Fitting a nanobody to a mixed surface on an MmcQ/YjbR protein

A surface that mixes oily and charged side chains poses an awkward problem. A binder has to cover the hydrocarbon while leaving the nearby charges with either water or a polar partner. The site here, formed by helices and loops of an MmcQ/YjbR family DNA-binding protein from Sphingosinicellaceae, was such a surface.

The target sequence: MPNDLAALESRLRARALAYPEAWEDFPWGERVVKVRKKIFLFLYRTDEALTAGTKLPVSHEFARMFDACTPTGYGLGKSGWITTRLTPATDFDPGLLEDWLDESYRTIAPRTLVKSLP

The starting nanobody: QVQLQESGGGLVQAGGSLRLSCAASGSISGYILLGWYRQAPGKEREFVATITSSGRTYYADSVKGRFTISRDNAKNTVYLQMNSLKPEDTAVYYCAVSFLPTERGGGPKEYWGQGTQVTVSS

A model of the two together, with the target as the first chain:
Amino acid sequence: MPNDLAALESRLRARALAYPEAWEDFPWGERVVKVRKKIFLFLYRTDEALTAGTKLPVSHEFARMFDACTPTGYGLGKSGWITTRLTPATDFDPGLLEDWLDESYRTIAPRTLVKSLP
Amino acid sequence: QVQLQESGGGLVQAGGSLRLSCAASGSISGYILLGWYRQAPGKEREFVATITSSGRTYYADSVKGRFTISRDNAKNTVYLQMNSLKPEDTAVYYCAVSFLPTERGGGPKEYWGQGTQVTVSS
Repeated sequence: MPNDLAALESRLRARALAYPEAWEDFPWGERVVKVRKKIFLFLYRTDEALTAGTKLPVSHEFARMFDACTPTGYGLGKSGWITTRLTPATDFDPGLLEDWLDESYRTIAPRTLVKSLP
Repeated sequence: QVQLQESGGGLVQAGGSLRLSCAASGSISGYILLGWYRQAPGKEREFVATITSSGRTYYADSVKGRFTISRDNAKNTVYLQMNSLKPEDTAVYYCAVSFLPTERGGGPKEYWGQGTQVTVSS
């Protein structure tokens, strides 16, 4: 079955906003989700693709084994940010993006908030 | 801290099966990746399979459909079931875990086992 990009966007957005003190902003017209002042998710959809950016200090080398995943531009890839681009035809487990969202949040958020997670 | 102990390697004929085990000592909170890698003589170490903390599994194309990774959380043990073995699967197989400590130590951590030899004869 082809990916439903709008449904995936909604799924990831909802999951991201459920984290403690998560809030969304549109600093360049594109959605980001932040904790305090720091971004832990870039999430952008067009008719052609869903793009998600997550900070992956542990998983970044594993992520690069997927054709859909590349180091994030603008120098962010050097700090472990990975951009994942999914078209309707991309063979990729969206549950992996939820795992990566969790890693990204735990990396970015203050330790007190991370300790409150299950 | 964490020590990893692989077992189950050995010599097997092509077409045969082996099951590798990786037992972790001590407590590791917040595993992010747990997986198997292999290194054949004269080659670089390559990814074989991984299982995430949520239980999702991923495989190298060369082993997909033949190998199965699984985890027993109660025993802190990860398995690699290797079926339909081929001579090109001959390698030292390593277990590794990667995680982000929530306390002291800061950055990401990686622990590796000593490796277990798998030899597949034709």

Predictions supplied every structure and outcome described here, and no affinity was measured. Residues are numbered sequentially along each chain, without an antibody numbering scheme.

In the starting model, binder residues L33, F47, T50 and Y58 gathered around target F62. CDR2 faced target D93 and D99, while CDR3 lay against target P57 and V58. Each step made one or two swaps in the baseline, meaning the best design so far.

The first step paired T102→D with E110→D in CDR3. T102 had only grazed target R111, and E110 had no lasting contact. Predicted binding was greatly improved, and both swaps entered the baseline. The aspartates made no new contacts, but elsewhere binder R56 gained a salt bridge to target E98, and binder L100 traded target T107 for R106. Extra negative charge near R111 may have helped, though the contacts neither explain so large a gain nor show which swap mattered.

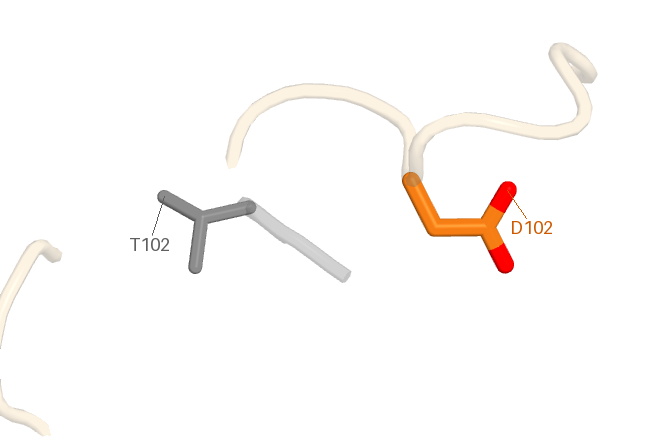
T102→D, with the old binder laid onto the new pose, the old side chain gray and the new one orange; target residues, blue in these close-ups, are too distant to appear. Dashes in these pictures mark polar contacts in a single prediction; some don't hold up in repeat predictions, and the text doesn't count them.

Next came P101→D, at a CDR3 proline whose backbone formed a hydrogen bond with target R111. Computed binding went down. The aspartate found no regular partner, although binder D102 now made a salt bridge to R111. Proline restricts the backbone, so it may have been holding the loop in a useful shape.

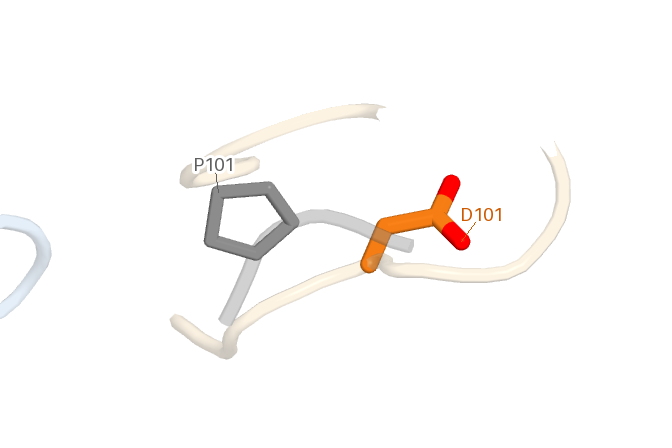
P101→D, with no target residue near enough to draw.

L100→H and P101→W were then tried together. The leucine had rested on target P57, V58 and R106, beside the proline's backbone bond to R111. Predicted affinity decreased sharply. H100 hydrogen-bonded to target T107 and W101 touched P57, but the bond to R111 was gone, and binder residues 100 and 108 both left V58. Uncovering that hydrophobic spot probably cost something, though the blame cannot be divided between the swaps.

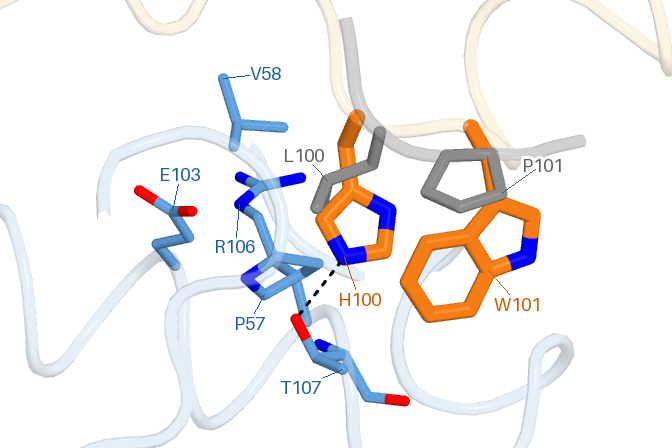
L100→H and P101→W beside target P57, V58, E103, R106 and T107.

In CDR1, Y31→F removed the hydroxyl from a tyrosine with no consistent target contact. The swap was expected to enhance affinity and was carried forward. F31 stayed off the target too, and the salt bridge from binder R56 to target E98 lapsed, so the contacts offer no explanation for the gain.

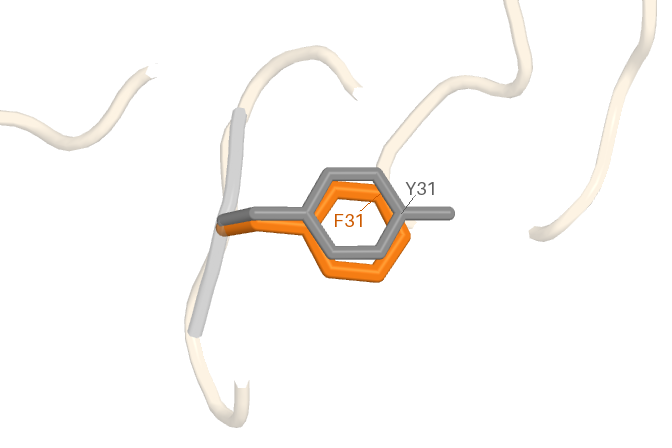
Y31→F, with no target residue in drawing range.

The following step combined L100→F and P108→F. Both original CDR3 residues sat on target P57 and V58, with the leucine also reaching R106. The pair was predicted to impair binding severely. F100 lay against target E103 and R106, F108 merely brushed P57 and V58, and binder L33 lost V58. Larger hydrophobic groups had covered this patch less well, perhaps because the rings could not fit there.

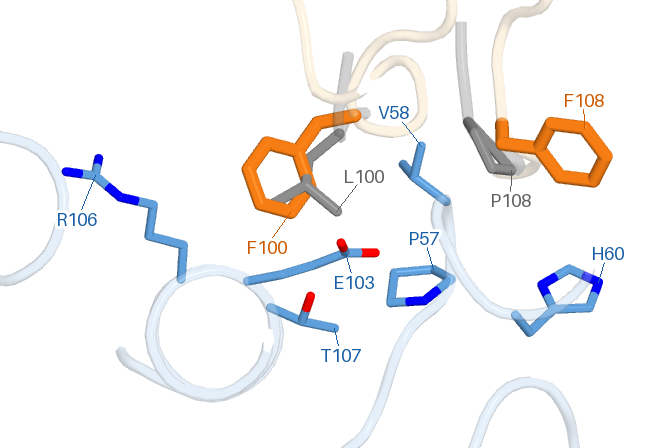
L100→F and P108→F with target P57, V58, H60, E103, R106 and T107.

F99→W enlarged a CDR3 ring that made only glancing contact with target V58. Predicted binding was reduced. Tryptophan touched V58 just as lightly, so its added bulk bought no packing, and the contacts leave the loss unexplained.

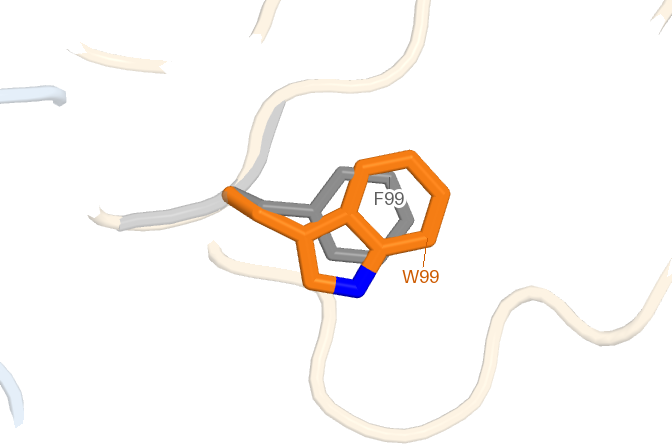
F99→W, with no target residue close enough to show.

In CDR2, T52→L replaced a threonine that hydrogen-bonded to target D99. Computed binding went up, and the leucine joined the baseline. It packed against D99 without the hydrogen bond. Binder S54 and R56 still gave that carboxylate polar partners, which may have made the threonine hydroxyl dispensable and a larger nonpolar side chain more useful.

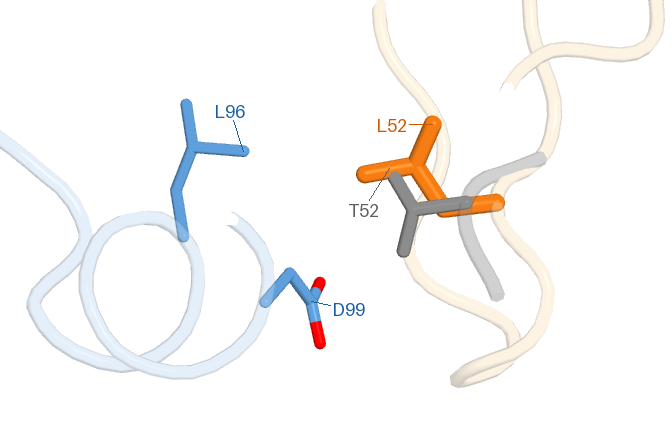
T52→L next to target L96 and D99.

R104→P changed a CDR3 residue with no stable hold on the target. Predicted binding was essentially unchanged, so the baseline kept its arginine. The proline also made no contact, while binder P101 picked up target P57 and binder L100 lost V58. Those small shifts may have offset each other.

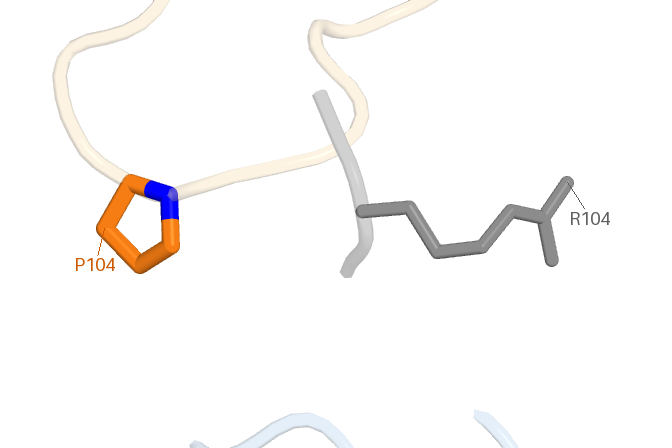
R104→P, with the old binder laid onto the new pose and no target residue near enough to draw.

R56→L altered a well-connected CDR2 residue. The arginine formed salt bridges with target D93 and D99, lay against G95 and hydrogen-bonded to its backbone, although it also sat near the like charge of target R11. Predicted affinity decreased. Leucine kept only the packing on G95. Binder Y58 also lost its hydrogen bond to D93, and binder L100 and P108 came off V58. The arginine's polar network was apparently worth more than any relief from repulsion by R11.

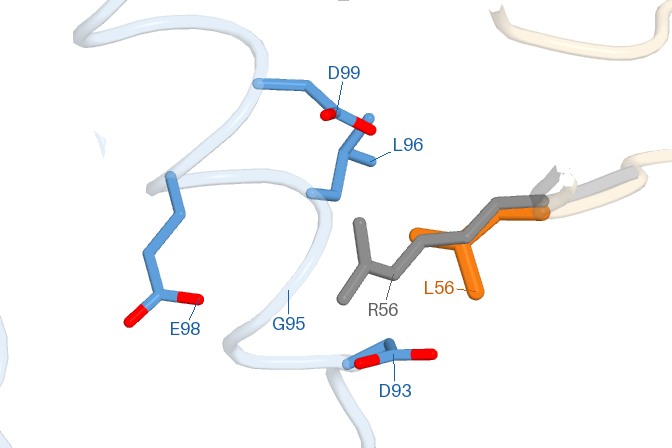
R56→L among target D93, G95, L96, E98 and D99.

L100→F was then tested alone, again replacing the leucine on target P57, V58 and R106. Computed binding went down steeply. The ring settled on target E103, R106 and T107, away from P57 and V58, and binder I32 lost its contact with target E103. This swap could therefore do heavy damage without P108→F. As with histidine, a flat ring seemed a poor match for the space leucine filled.

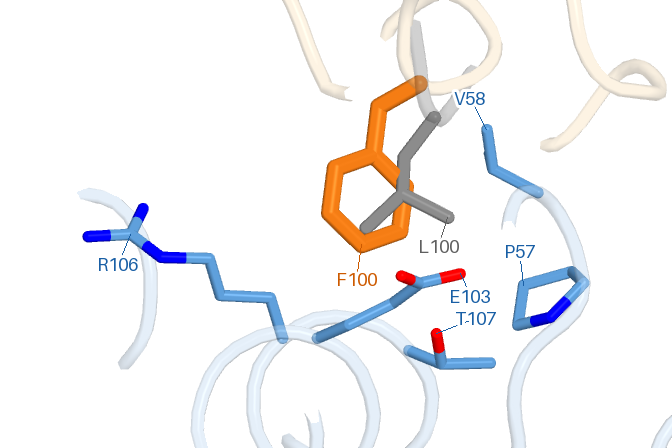
L100→F with target P57, V58, E103, R106 and T107.

G107→E put a charged side chain at a CDR3 position that had no persistent target contact. Predicted affinity stayed about the same, and the swap was not kept. The glutamate found no partner either, suggesting that negative charge on this loop was not useful in itself.

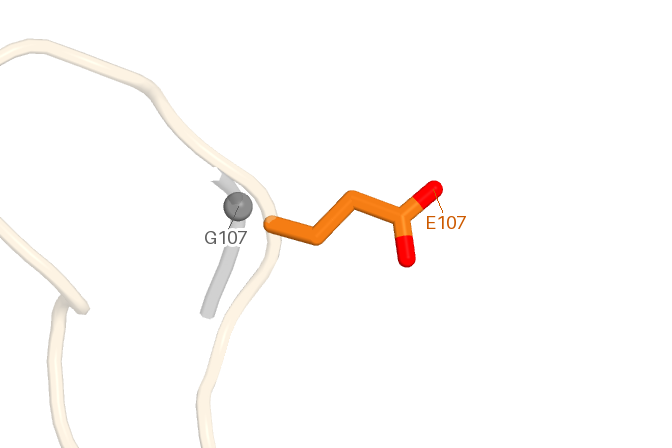
G107→E, with no target residue within drawing distance.

Binder E103→D shortened a CDR3 side chain that just skimmed target R111. Predicted binding was roughly unchanged, and the glutamate stayed in the baseline. Yet the aspartate packed against R111 and formed salt bridges with it and with target K115. Exposed ion pairs often barely repay the water they displace, which may be why these added nothing clear.

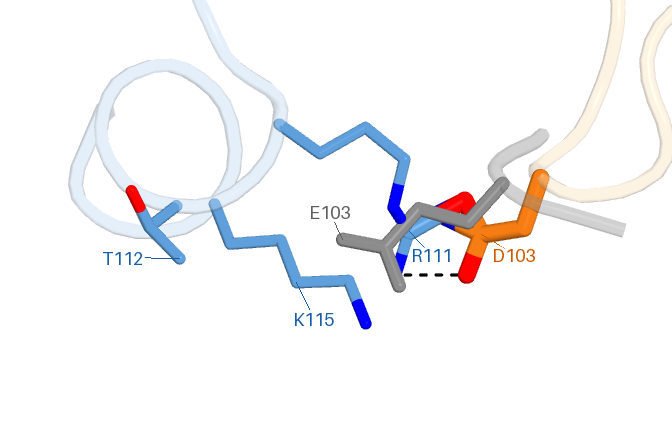
Binder E103→D near target R111, T112 and K115.

Back in CDR2, S54→W was combined with R56→N. The serine hydrogen-bonded to target D99, and the arginine engaged D93, G95 and D99. Together the swaps were expected to reduce affinity drastically. The complex could not be modelled with confidence, so no new contacts could be read. Removing both polar partners of D99 is a plausible cause, as is the bulk of tryptophan.

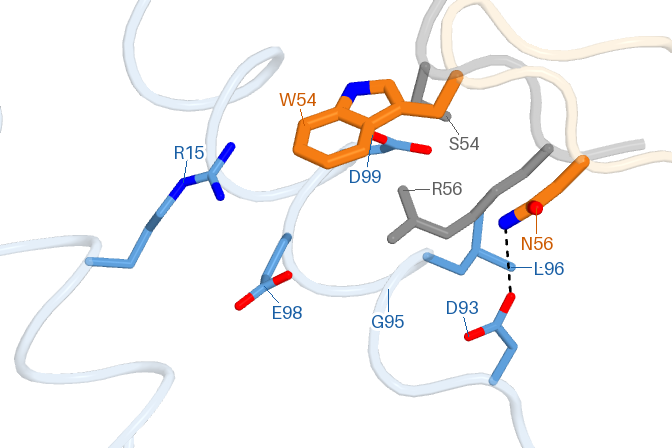
S54→W and R56→N with target R15, D93, G95, L96, E98 and D99.

S54→Y changed only the serine that bonded to target D99. Predicted binding was greatly reduced. Tyrosine made faint contact with target R15 and D99, and binder R56 lost its bond to the G95 backbone. Tyrosine also carries a hydroxyl, but far from the main chain, so this position probably needed a small side chain that could bond at short range.

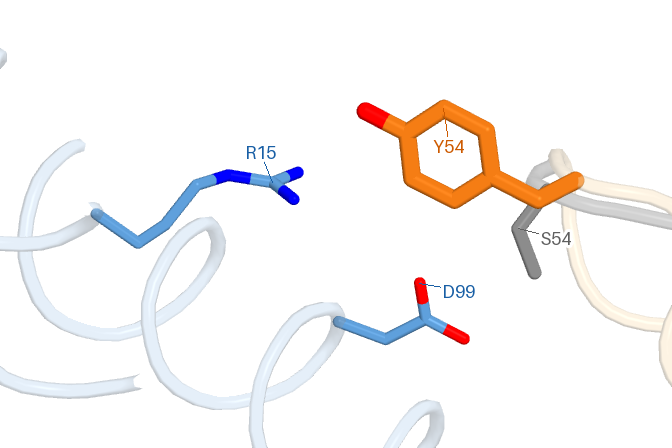
S54→Y beside target R15 and D99.

In CDR1, I32→N replaced an isoleucine nestled against target V58 and E103. The swap was predicted to impair binding heavily. No reliable pose emerged, so the reason is uncertain, but a polar amide would be a poor cover for a valine.

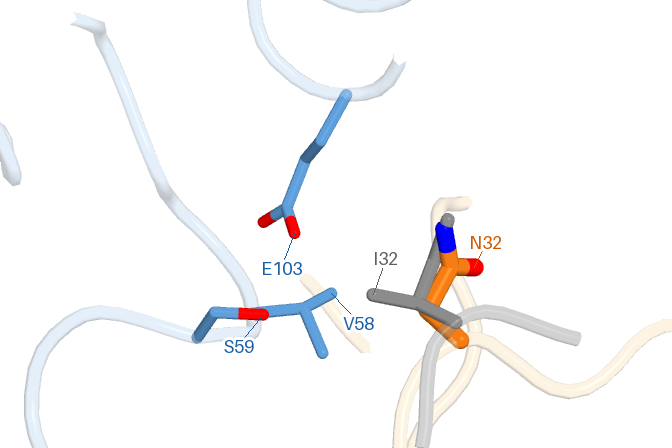
I32→N with target V58, S59 and E103.

I32→M offered the same spot on target V58 and E103 a flexible, unbranched hydrophobic chain. Computed binding went down, though less than with asparagine. Methionine kept both contacts, and binder L100 gained one with target E103. Hydrophobicity seemed enough to preserve the pose, while isoleucine's stiffer, branched shape may have fitted better.

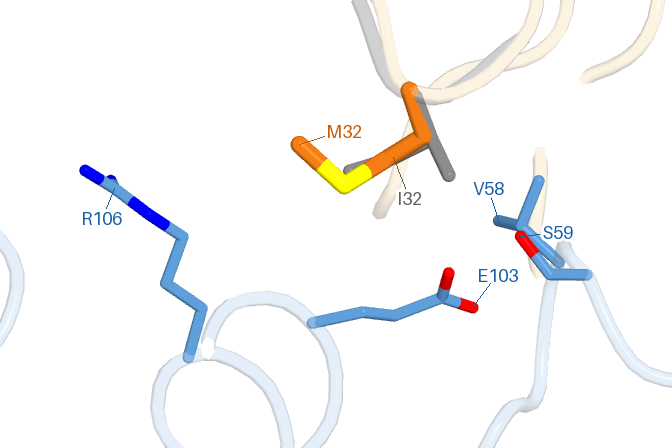
I32→M with target V58, S59, E103 and R106.

Another step joined L52→F in CDR2 with L100→I in CDR3. L52 had leaned on target D99, and L100 on P57, V58 and R106. Predicted affinity decreased. F52 reached target F62 and L96 as well as D99, while binder L33 lost F62. I100 lay on R106 and T107, leaving P57 and V58 as the other replacements there had done. That shift may have contributed, but neither swap was tested alone.

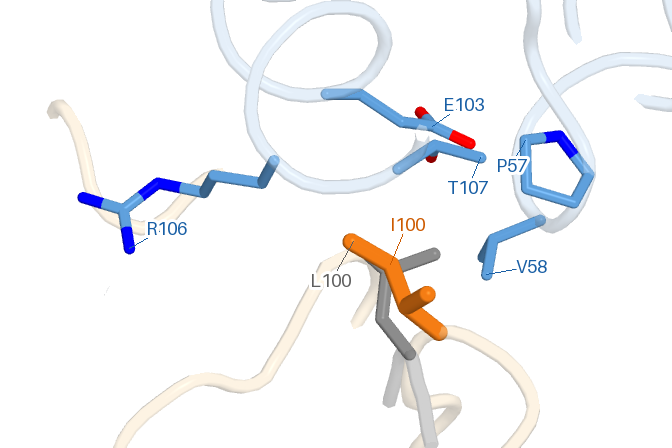
L100→I, from the pair with L52→F, beside target P57, V58, E103, R106 and T107.

I32→A was paired with R56→I, replacing the isoleucine on target V58 and E103 and the arginine bridging D93 and D99. Computed binding went far down, and the model gave no trustworthy pose. Alanine offers little hydrophobic cover and isoleucine cannot form salt bridges, so either swap or both could have been responsible.

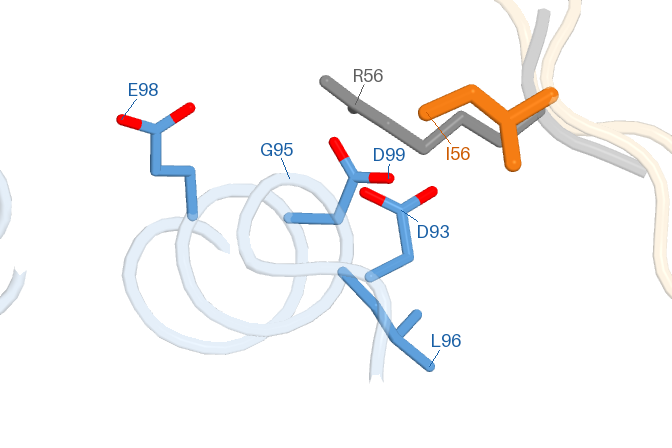
R56→I, with the variant laid onto the earlier design's pose, near target D93, G95, L96, E98 and D99.

The best design overall carried Y31→F, T52→L, T102→D and E110→D. Its interface was modelled with confidence, and its predicted binding was much improved over the start.

The final sequence: QVQLQESGGGLVQAGGSLRLSCAASGSISGFILLGWYRQAPGKEREFVATILSSGRTYYADSVKGRFTISRDNAKNTVYLQMNSLKPEDTAVYYCAVSFLPDERGGGPKDYWGQGTQVTVSS

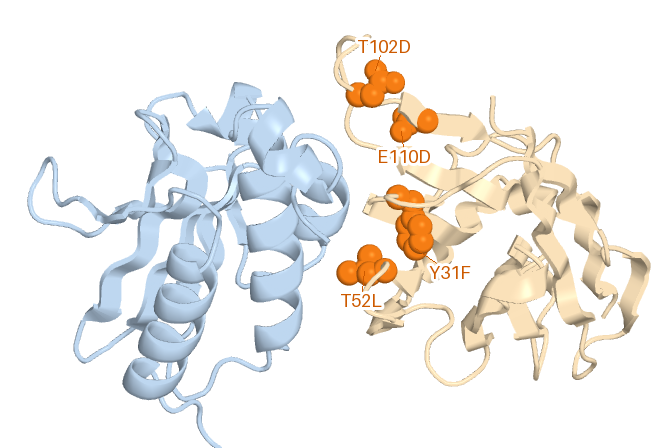
The whole final complex, with the target pale blue, the binder pale orange and the side chains that differ from the start as orange spheres.

On this target, the predictions favor close-fitting hydrophobic cover around P57 and V58, supplied by binder I32, L100 and P108. Isoleucine suited position 32 and leucine position 100, and even similar replacements appeared only in designs with lower predicted affinity. The neighboring patch of target F62, M65, F66 and L96 was covered by binder L33, F47, T50 and Y58, none of which was varied.

At target D93 and D99, the predictions favor arginine at binder position 56 and a small hydrogen-bonding serine at 54, with leucine packing alongside at 52. They also favor keeping P101, along with F31 and the D102 and D110 pair, whose benefits the contacts did not explain. They argue against rings at binder positions 54 and 100, a larger ring at 99, a polar residue at 32 and loss of the charge at 56. Extra salt bridges toward target R111 and K115 brought no predicted gain.